Mutations in a minibinder against a bacterial iron-sulfur cluster assembly accessory protein

The target is a bacterial iron-sulfur cluster assembly accessory protein, with the sequence MINITDRAIEEFKRILAENNKEGSGIRIFFAGSSCCGGSYRLGIVEEGETEDKVIEKDGLKIFIDPSLYEDLSEATIDYDEGFFIETK

The starting minibinder has the sequence SKKVMKELRRDIKKIFRKYERRIEKVIDEDPEDKEEVERLLDKMERELEKTFRKYFRENPEDNERIKALYEKIMYEYQHLVLKVQARLN

Predicted complex (target, then binder):
């Protein structure tokens, strides 16, 4: 199961609350190629896509592109001067 | 080298300042114009990628440092993307 740190949860919620978007969630998807490796992306969504895997932690909904779910099953989403996803 | 990394950080800071200003202006004028904001974010990402690709190619001695900075900058870019998306209607 994907892990989401308290720091990441708090920063996601802070961004949403400051903009009156408490009902929204965060979607994880994969986009583009990059110069130096693969790139997971984060986006604010009001609702997930059909077939998204949904996880809720501390009142925050996280939607995961189903194609990524197995790859992210042991990953950690964290925040330290920016959001990042660490995979095993 | 220290000089290469200083120049790279300077170039990256200029890109962030340029696009943050342009995005802020669009949101101030029309917070429902999601397409223009997303276009600017895409352009910003491409400019960041192009800059890192140039430095990576031209400075093979610094590739690990450039890759490490790239990861940090892309984390900051993702944070900006979320903050910007949250401000749109």
């Amino acid at each position: 199961m994907i892990n989401i740190t308290d720091r990441a949860i708090e920063e996601f919620k802070r961004i949403l609350a400051e903009n009156n978007k408490e009902g929204s969630g965060i979607r994880i998807f994969f986009a583009g190629s990059s110069c130096c490796g693969g790139s997971y992306r984060l986006g604010i969504v009001e609702e997930g896509e059909t077939e998204d895997k949904v996880i809720e932690k501390d009142g925050l909904k996280i939607f995961i592109d189903p194609s990524l779910y197995e790859d992210l099953s042991e990953a950690t989403i964290d925040y330290d001067e920016g959001f990042f996803i660490e995979t095993k | 080298s220290k000089k290469v990394m200083k120049e790279l950080r300077r170039d990256i800071k200029k890109i962030f300042r340029k696009y943050e200003r342009r995005i802020e202006k669009v949101i101030d004028e029309d917070p429902e114009d999601k397409e223009e904001v997303e276009r600017l974010l895409d352009k910003m990402e491409r400019e960041l990628e192009k800059t890192f690709r140039k430095y990576f190619r031209e400075n093979p001695e610094d590739n690990e440092r450039i890759k490490a900075l790239y990861e940090k900058i892309m984390y900051e870019y993702q944070h900006l993307v979320l903050k910007v998306q949250a401000r749109l209607n």

All structures and binding effects described here are predicted by computation rather than measured in a laboratory.

The first candidate introduces L82N and L88D into the starting binder. L82, on its third helix, rests against target F12, L42, G43 and F83, while L88, in the tail, forms a backbone hydrogen bond with target K21. Predicted binding drops, and the starting design remains the running best. No reliable placement emerges for the variant. Asparagine is probably too polar for this hydrophobic patch, although L88D may also contribute.

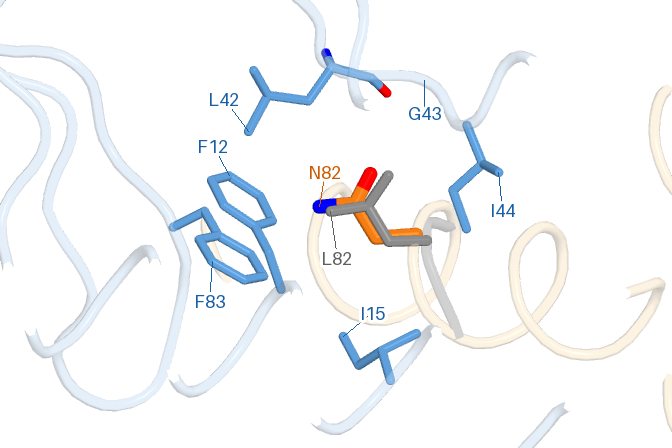
L82N, overlaid on the earlier pose beside target F12, L42 and F83, with the old side chain gray, the new one orange and target residues blue. Each close-up shows one of several predicted models, with close polar atoms joined by dashes; only those that persist from model to model count as bonds in the text.

The next candidate combines P60G and H79E. Binder P60 lies in a loop without lasting target contact, whereas H79 hydrogen-bonds to target E11 and lies against it and target Y79 and F83. Predicted affinity probably stays level with the running best, and neither mutation is kept. The glutamate hydrogen-bonds to target Y79 and retains contact with F83, which may offset the like charge of nearby E11.

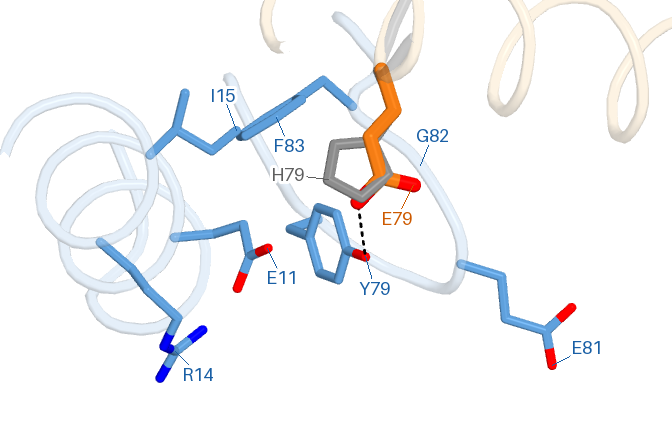
H79E among target E11, Y79, G82 and F83.

H79L is then paired with A86L. Besides removing the histidine that bonds to target E11, this replaces an alanine that touches target N19 and makes a backbone hydrogen bond to K21. The change seems to hurt predicted binding and is discarded. The complex cannot be modeled with confidence. Leucine offers no side-chain hydrogen bond at 79 and may be too bulky at 86.

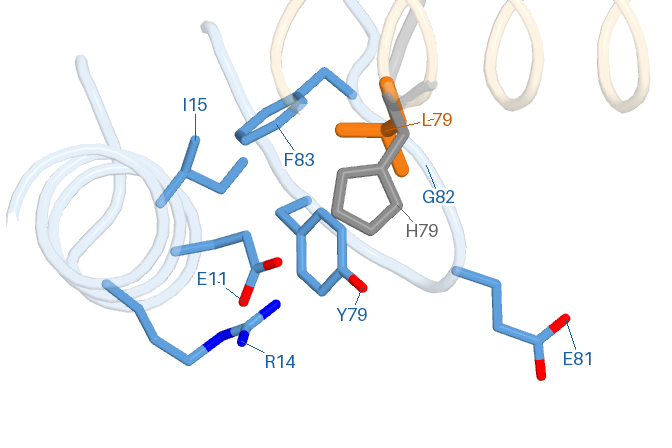
H79L, overlaid on the earlier pose near target E11, Y79 and F83.

Q85N and R87N alter the end of the binder's third helix, where Q85 contacts target I44 and hydrogen-bonds to its backbone, and R87 grazes target N19 and K21. When the pair is modeled, the complex is destabilized, so the running best stands. The variant's position is uncertain. Asparagine may be too short to reach the I44 backbone, and two asparagines could weaken the helix.

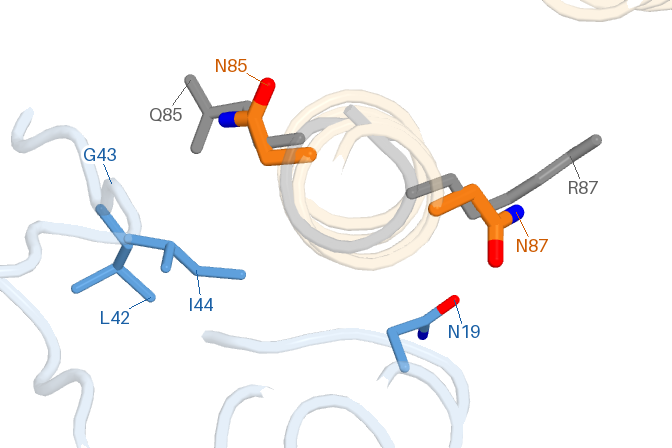
Q85N and R87N, overlaid on the earlier pose near target N19 and I44.

Another candidate carries Y70V and Q78E. Binder Y70 hydrogen-bonds to target S34 and touches C36, while Q78 lies along target R41 and hydrogen-bonds to the backbone of Y40 and L42. Binding holds steady in the model, and the pair is not adopted. The valine only brushes C36, but E78 forms a salt bridge with target R41 and binder F52 gains contact with target C35, plausibly compensating for the lost hydrogen bonds.

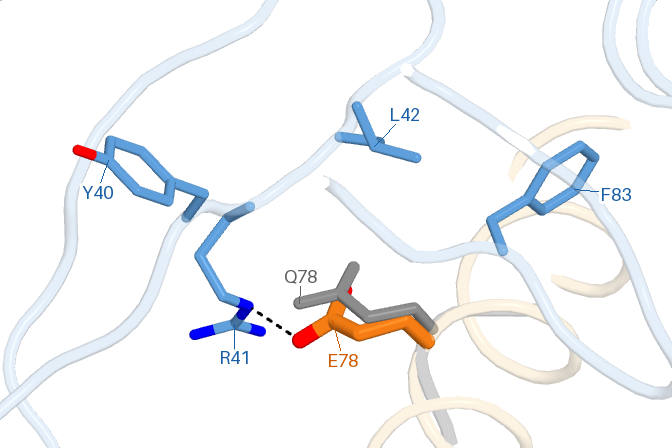
Q78E beside target Y40, R41 and L42.

Y75F and Q78F place two phenylalanines on the third helix. Binder Y75 normally covers target G82, F83 and F84, and Q78 bonds to the backbone of a target strand. Predicted affinity probably sinks below the running best, which is retained. No dependable binding arrangement is found. Since glutamate is tolerated at 78, a bulky ring with no polar group may be the difficulty, though Y75F cannot be excluded.

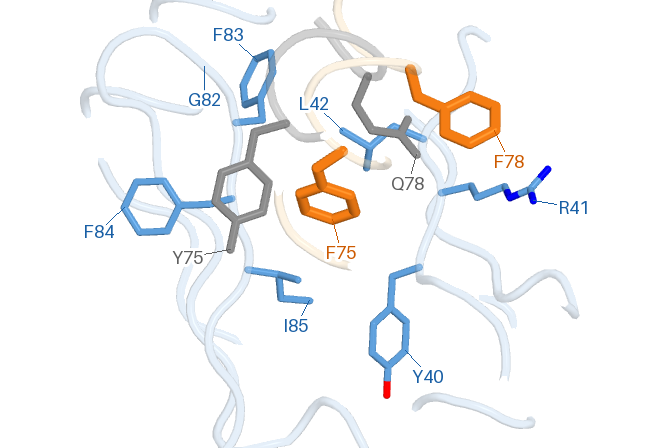
Y75F and Q78F near target R41, L42, F83 and F84.

Y70I and A86D replace the tyrosine that bonds to target S34 and the alanine beside target N19 and K21. The combination seems to hurt predicted binding and is set aside. The model cannot settle on a placement. Valine, which resembles isoleucine, is tolerated at 70, so suspicion falls on the aspartate, which brings bulk and charge to a close contact.

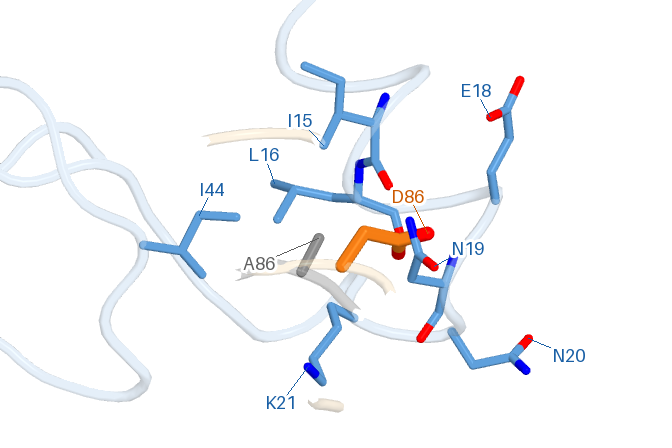
A86D, overlaid on the earlier pose near target I15, N19 and K21.

The following candidate joins E49L to H79I. E49, on the binder's second helix, touches target S34 and hydrogen-bonds to the C35 backbone, while H79 bonds to target E11. The modeled complex is destabilized, and both mutations are dropped. There is no trustworthy structure to inspect, but each mutation removes a hydrogen-bonding side chain, and either loss could matter.

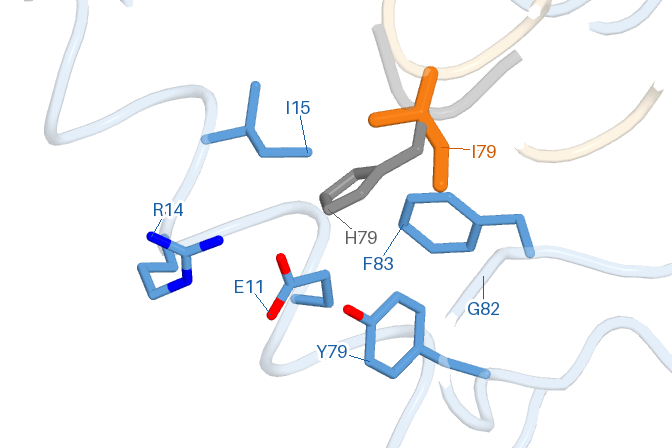
H79I near target E11, Y79 and F83.

Y70F and L82F remove the hydroxyl that bonds to target S34 and enlarge the leucine facing target F12, L42, G43 and F83. Predicted binding holds steady, leaving the running best unchanged. Binder F70 still lies against target S34 and C36, and F82 reaches target I15, L16, I26 and I44 while keeping F12 and F83. The patch apparently accepts a larger hydrophobic group without a net benefit.

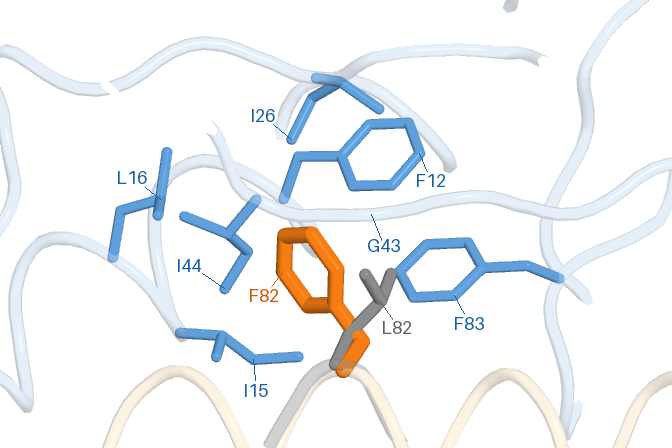
L82F among target F12, I15, L16, I26, I44 and F83.

E49S and R87L shorten the glutamate that bonds to the target C35 backbone and replace the arginine skimming target N19 and K21. Predicted affinity probably stays level with the running best, and neither is carried forward. The serine keeps contact with target S34 but loses the hydrogen bond, and the leucine hardly meets N19. Neither original side chain appears essential.

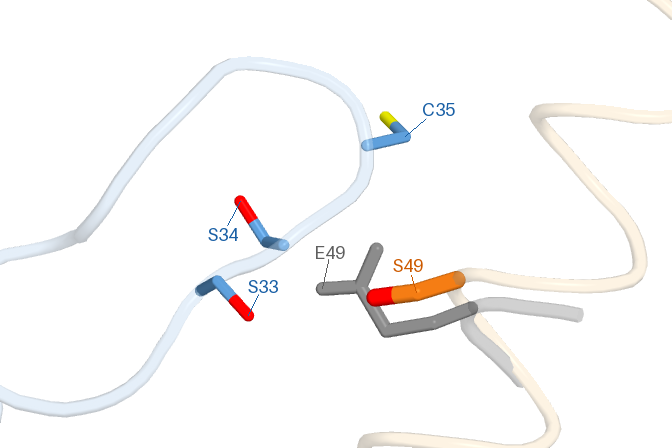
E49S beside target S33, S34 and C35.

L41I and E71H fall on the binder's second and third helices, at positions with no persistent target contact. The change seems to help predicted binding, and this candidate becomes the running best. Neither new residue engages the target steadily, so the contacts do not explain the gain. An indirect effect on helix packing or overall charge is possible.

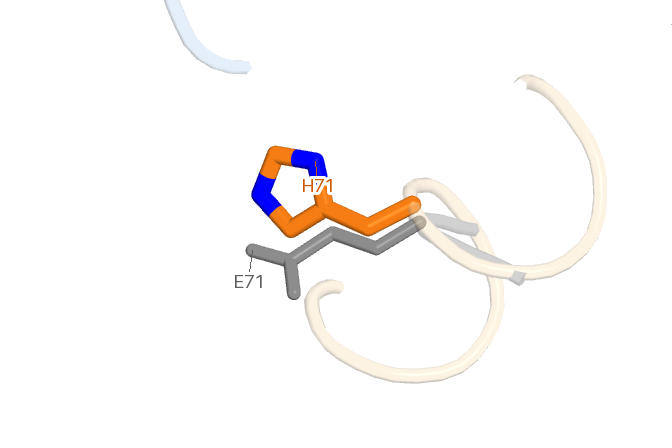
E71H, with no target residue close enough to be drawn.

E49D and Y75W are made on this new background. Here binder E49 contacts target S34 and C35 and forms a salt bridge with R41, while Y75 covers target G82, F83 and F84 and shares a backbone hydrogen bond with F83. When the pair is modeled, the complex is stabilized, and it becomes the running best. The aspartate only skims target S33 and S34, but the tryptophan spreads across target Y40, L42, I77, F83, F84 and I85, and binder M74 gains contact with target S39. The broader hydrophobic contact is a likely cause, although neither mutation is tested alone.

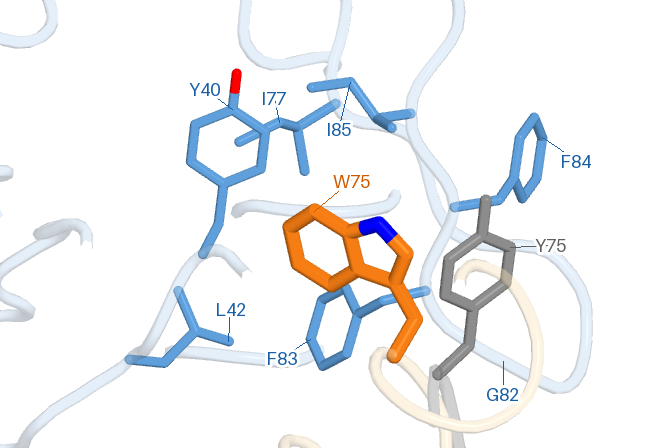
Y75W against target Y40, L42, I77, F83, F84 and I85.

K67E and L82I come next. Binder K67 now touches target C36, and L82 sits against target F12, I26, L42, G43 and I44. Binding holds steady in the model, and the pair is not retained. The glutamate largely leaves C36, which binder F56 now meets, and binder D49 bonds to the target C35 backbone. The isoleucine contacts target F12, I15, L42 and I44, apparently serving about as well as leucine.

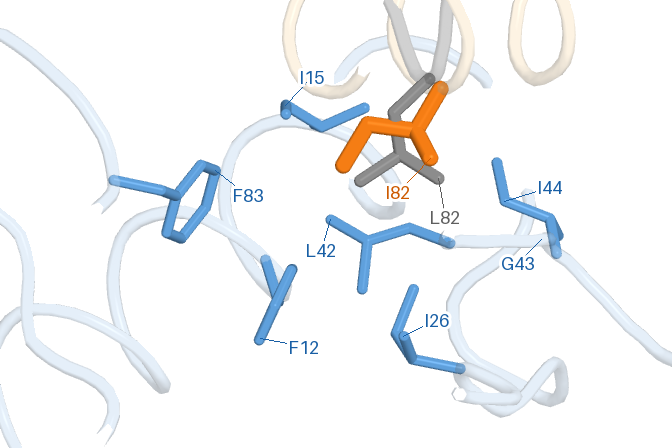
L82I among target F12, I15, L42 and I44.

F56Y is combined with A86D. Binder F56 rests on target C35, and A86 still adjoins target N19 and K21. Predicted affinity probably sinks far below the running best, and the candidate is discarded. No credible docking is obtained. Every replacement of A86 so far accompanies a loss, suggesting that this site needs a small residue, although each comes with a second mutation.

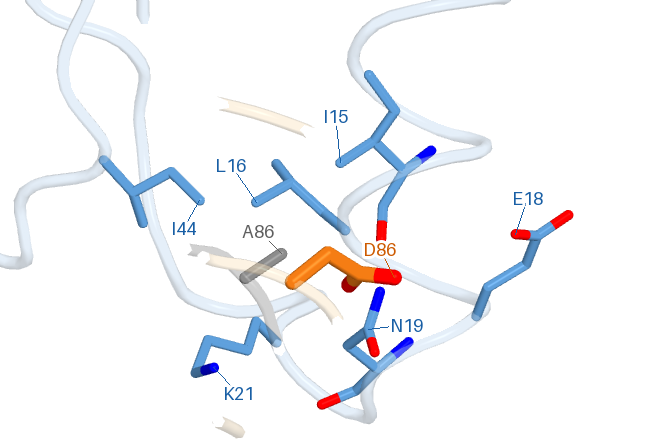
A86D, overlaid on the earlier pose beside target I15, N19 and K21.

L82I is next paired with Q85D. The leucine occupies the patch around target F12 and I44, while the glutamine, in the running best, only lightly touches target K21, L42, G43 and I44. The change seems to hurt predicted binding severely and is not kept. The aspartate scarcely reaches I44, and the isoleucine contacts target I26, L42 and I44 but not F12. Binder A86 loses its bond to target K21, which binder N89 takes up, and W75 loses target F84. Because L82I is tolerated alongside K67E, the short, charged aspartate is the likelier cause.

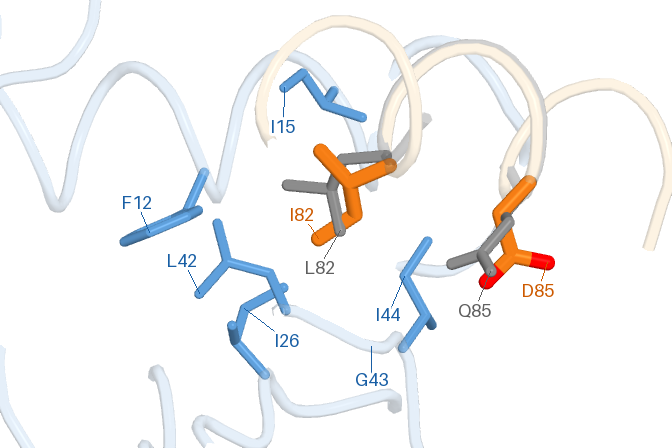
L82I and Q85D near target F12, I26, L42 and I44.

E45L and H79R replace the binder glutamate that forms a salt bridge with target R41 and the histidine that bonds to target E11 and touches target Y79 and F83. The modeled complex is strongly destabilized, and the running best stays. The leucine makes no lasting target contact. The arginine forms a salt bridge with E11 and keeps F83 but loses Y79, and binder M74 leaves target S39. The new charge pair seemingly cannot make up for the lost one and the reduced packing.

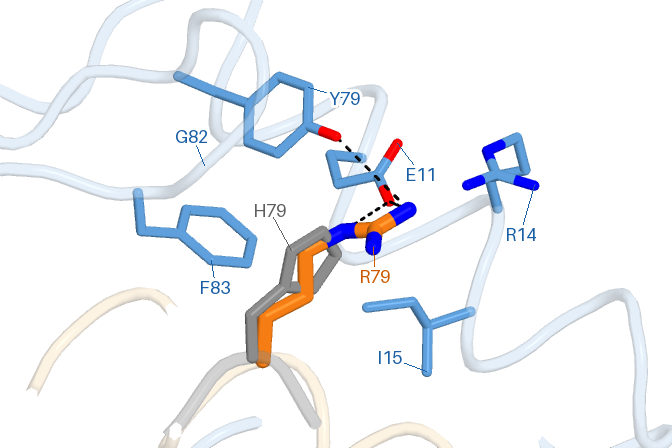
H79R near target E11, Y79 and F83.

W75R and L82I exchange the tryptophan spanning target Y40, L42, I77, F83, F84 and I85 and the leucine in the patch around target F12. Predicted binding rises, and both mutations are adopted. The arginine forms a salt bridge with target D80 and hydrogen-bonds to its backbone, while lying along G82, F83 and F84 and sharing a backbone hydrogen bond with F83. The isoleucine contacts target F12, I15, L42, G43, I44 and F83. Arginine probably suits this site because its aliphatic stem covers the aromatic surface while its tip reaches an acid, though the two mutations may act together.

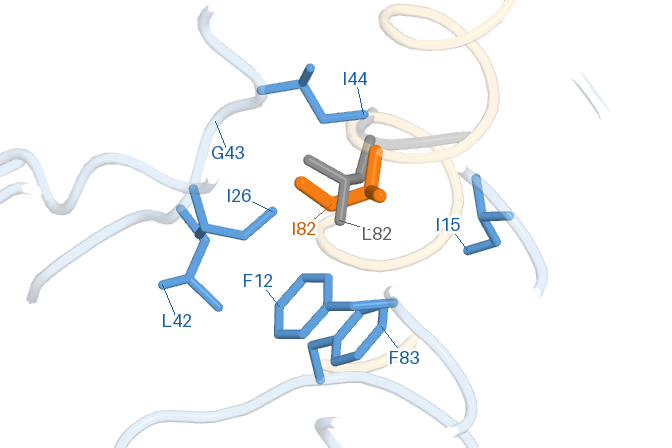
L82I among target F12, I15, L42, G43, I44 and F83.

This candidate is the best overall, with a confidently modeled interface and predicted binding far better than at the start. It differs from the starting design by L41I, E49D, E71H, Y75R and L82I, and its sequence is SKKVMKELRRDIKKIFRKYERRIEKVIDEDPEDKEEVERLIDKMERELDKTFRKYFRENPEDNERIKALYHKIMREYQHLVIKVQARLN

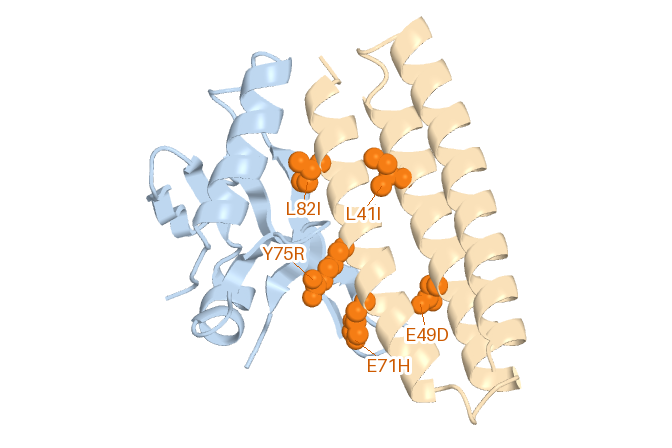
The final complex, with the target pale blue, the binder pale orange and side chains that differ from the start as orange spheres.

The predictions favor an interface carried mainly by the binder's third helix. Position 82 suits a hydrophobic residue, whether isoleucine, leucine or phenylalanine, against target F12 and its neighbors. Position 75 suits a large side chain over target F83 and F84, with arginine also reaching D80. Polar residues of moderate size are favored at 78 and 79, where glutamine bonds to the target L42 backbone and histidine to target E11, and glutamate is tolerated at either. Glutamine at 85 and alanine at 86 hold the end of the helix against target I44, N19 and K21. On the second helix, E45 pairs with target R41, while D49, F52, R53 and F56 meet the target's S34 to C36 loop, joined by the more tolerant position 70.

Since all mutations come in pairs, the warnings are inferences. The predictions disfavor asparagine at 82, phenylalanine at 78, aliphatic residues or arginine at 79, shorter side chains at 85, larger ones at 86, and leucine in place of the acids at 45 and 49.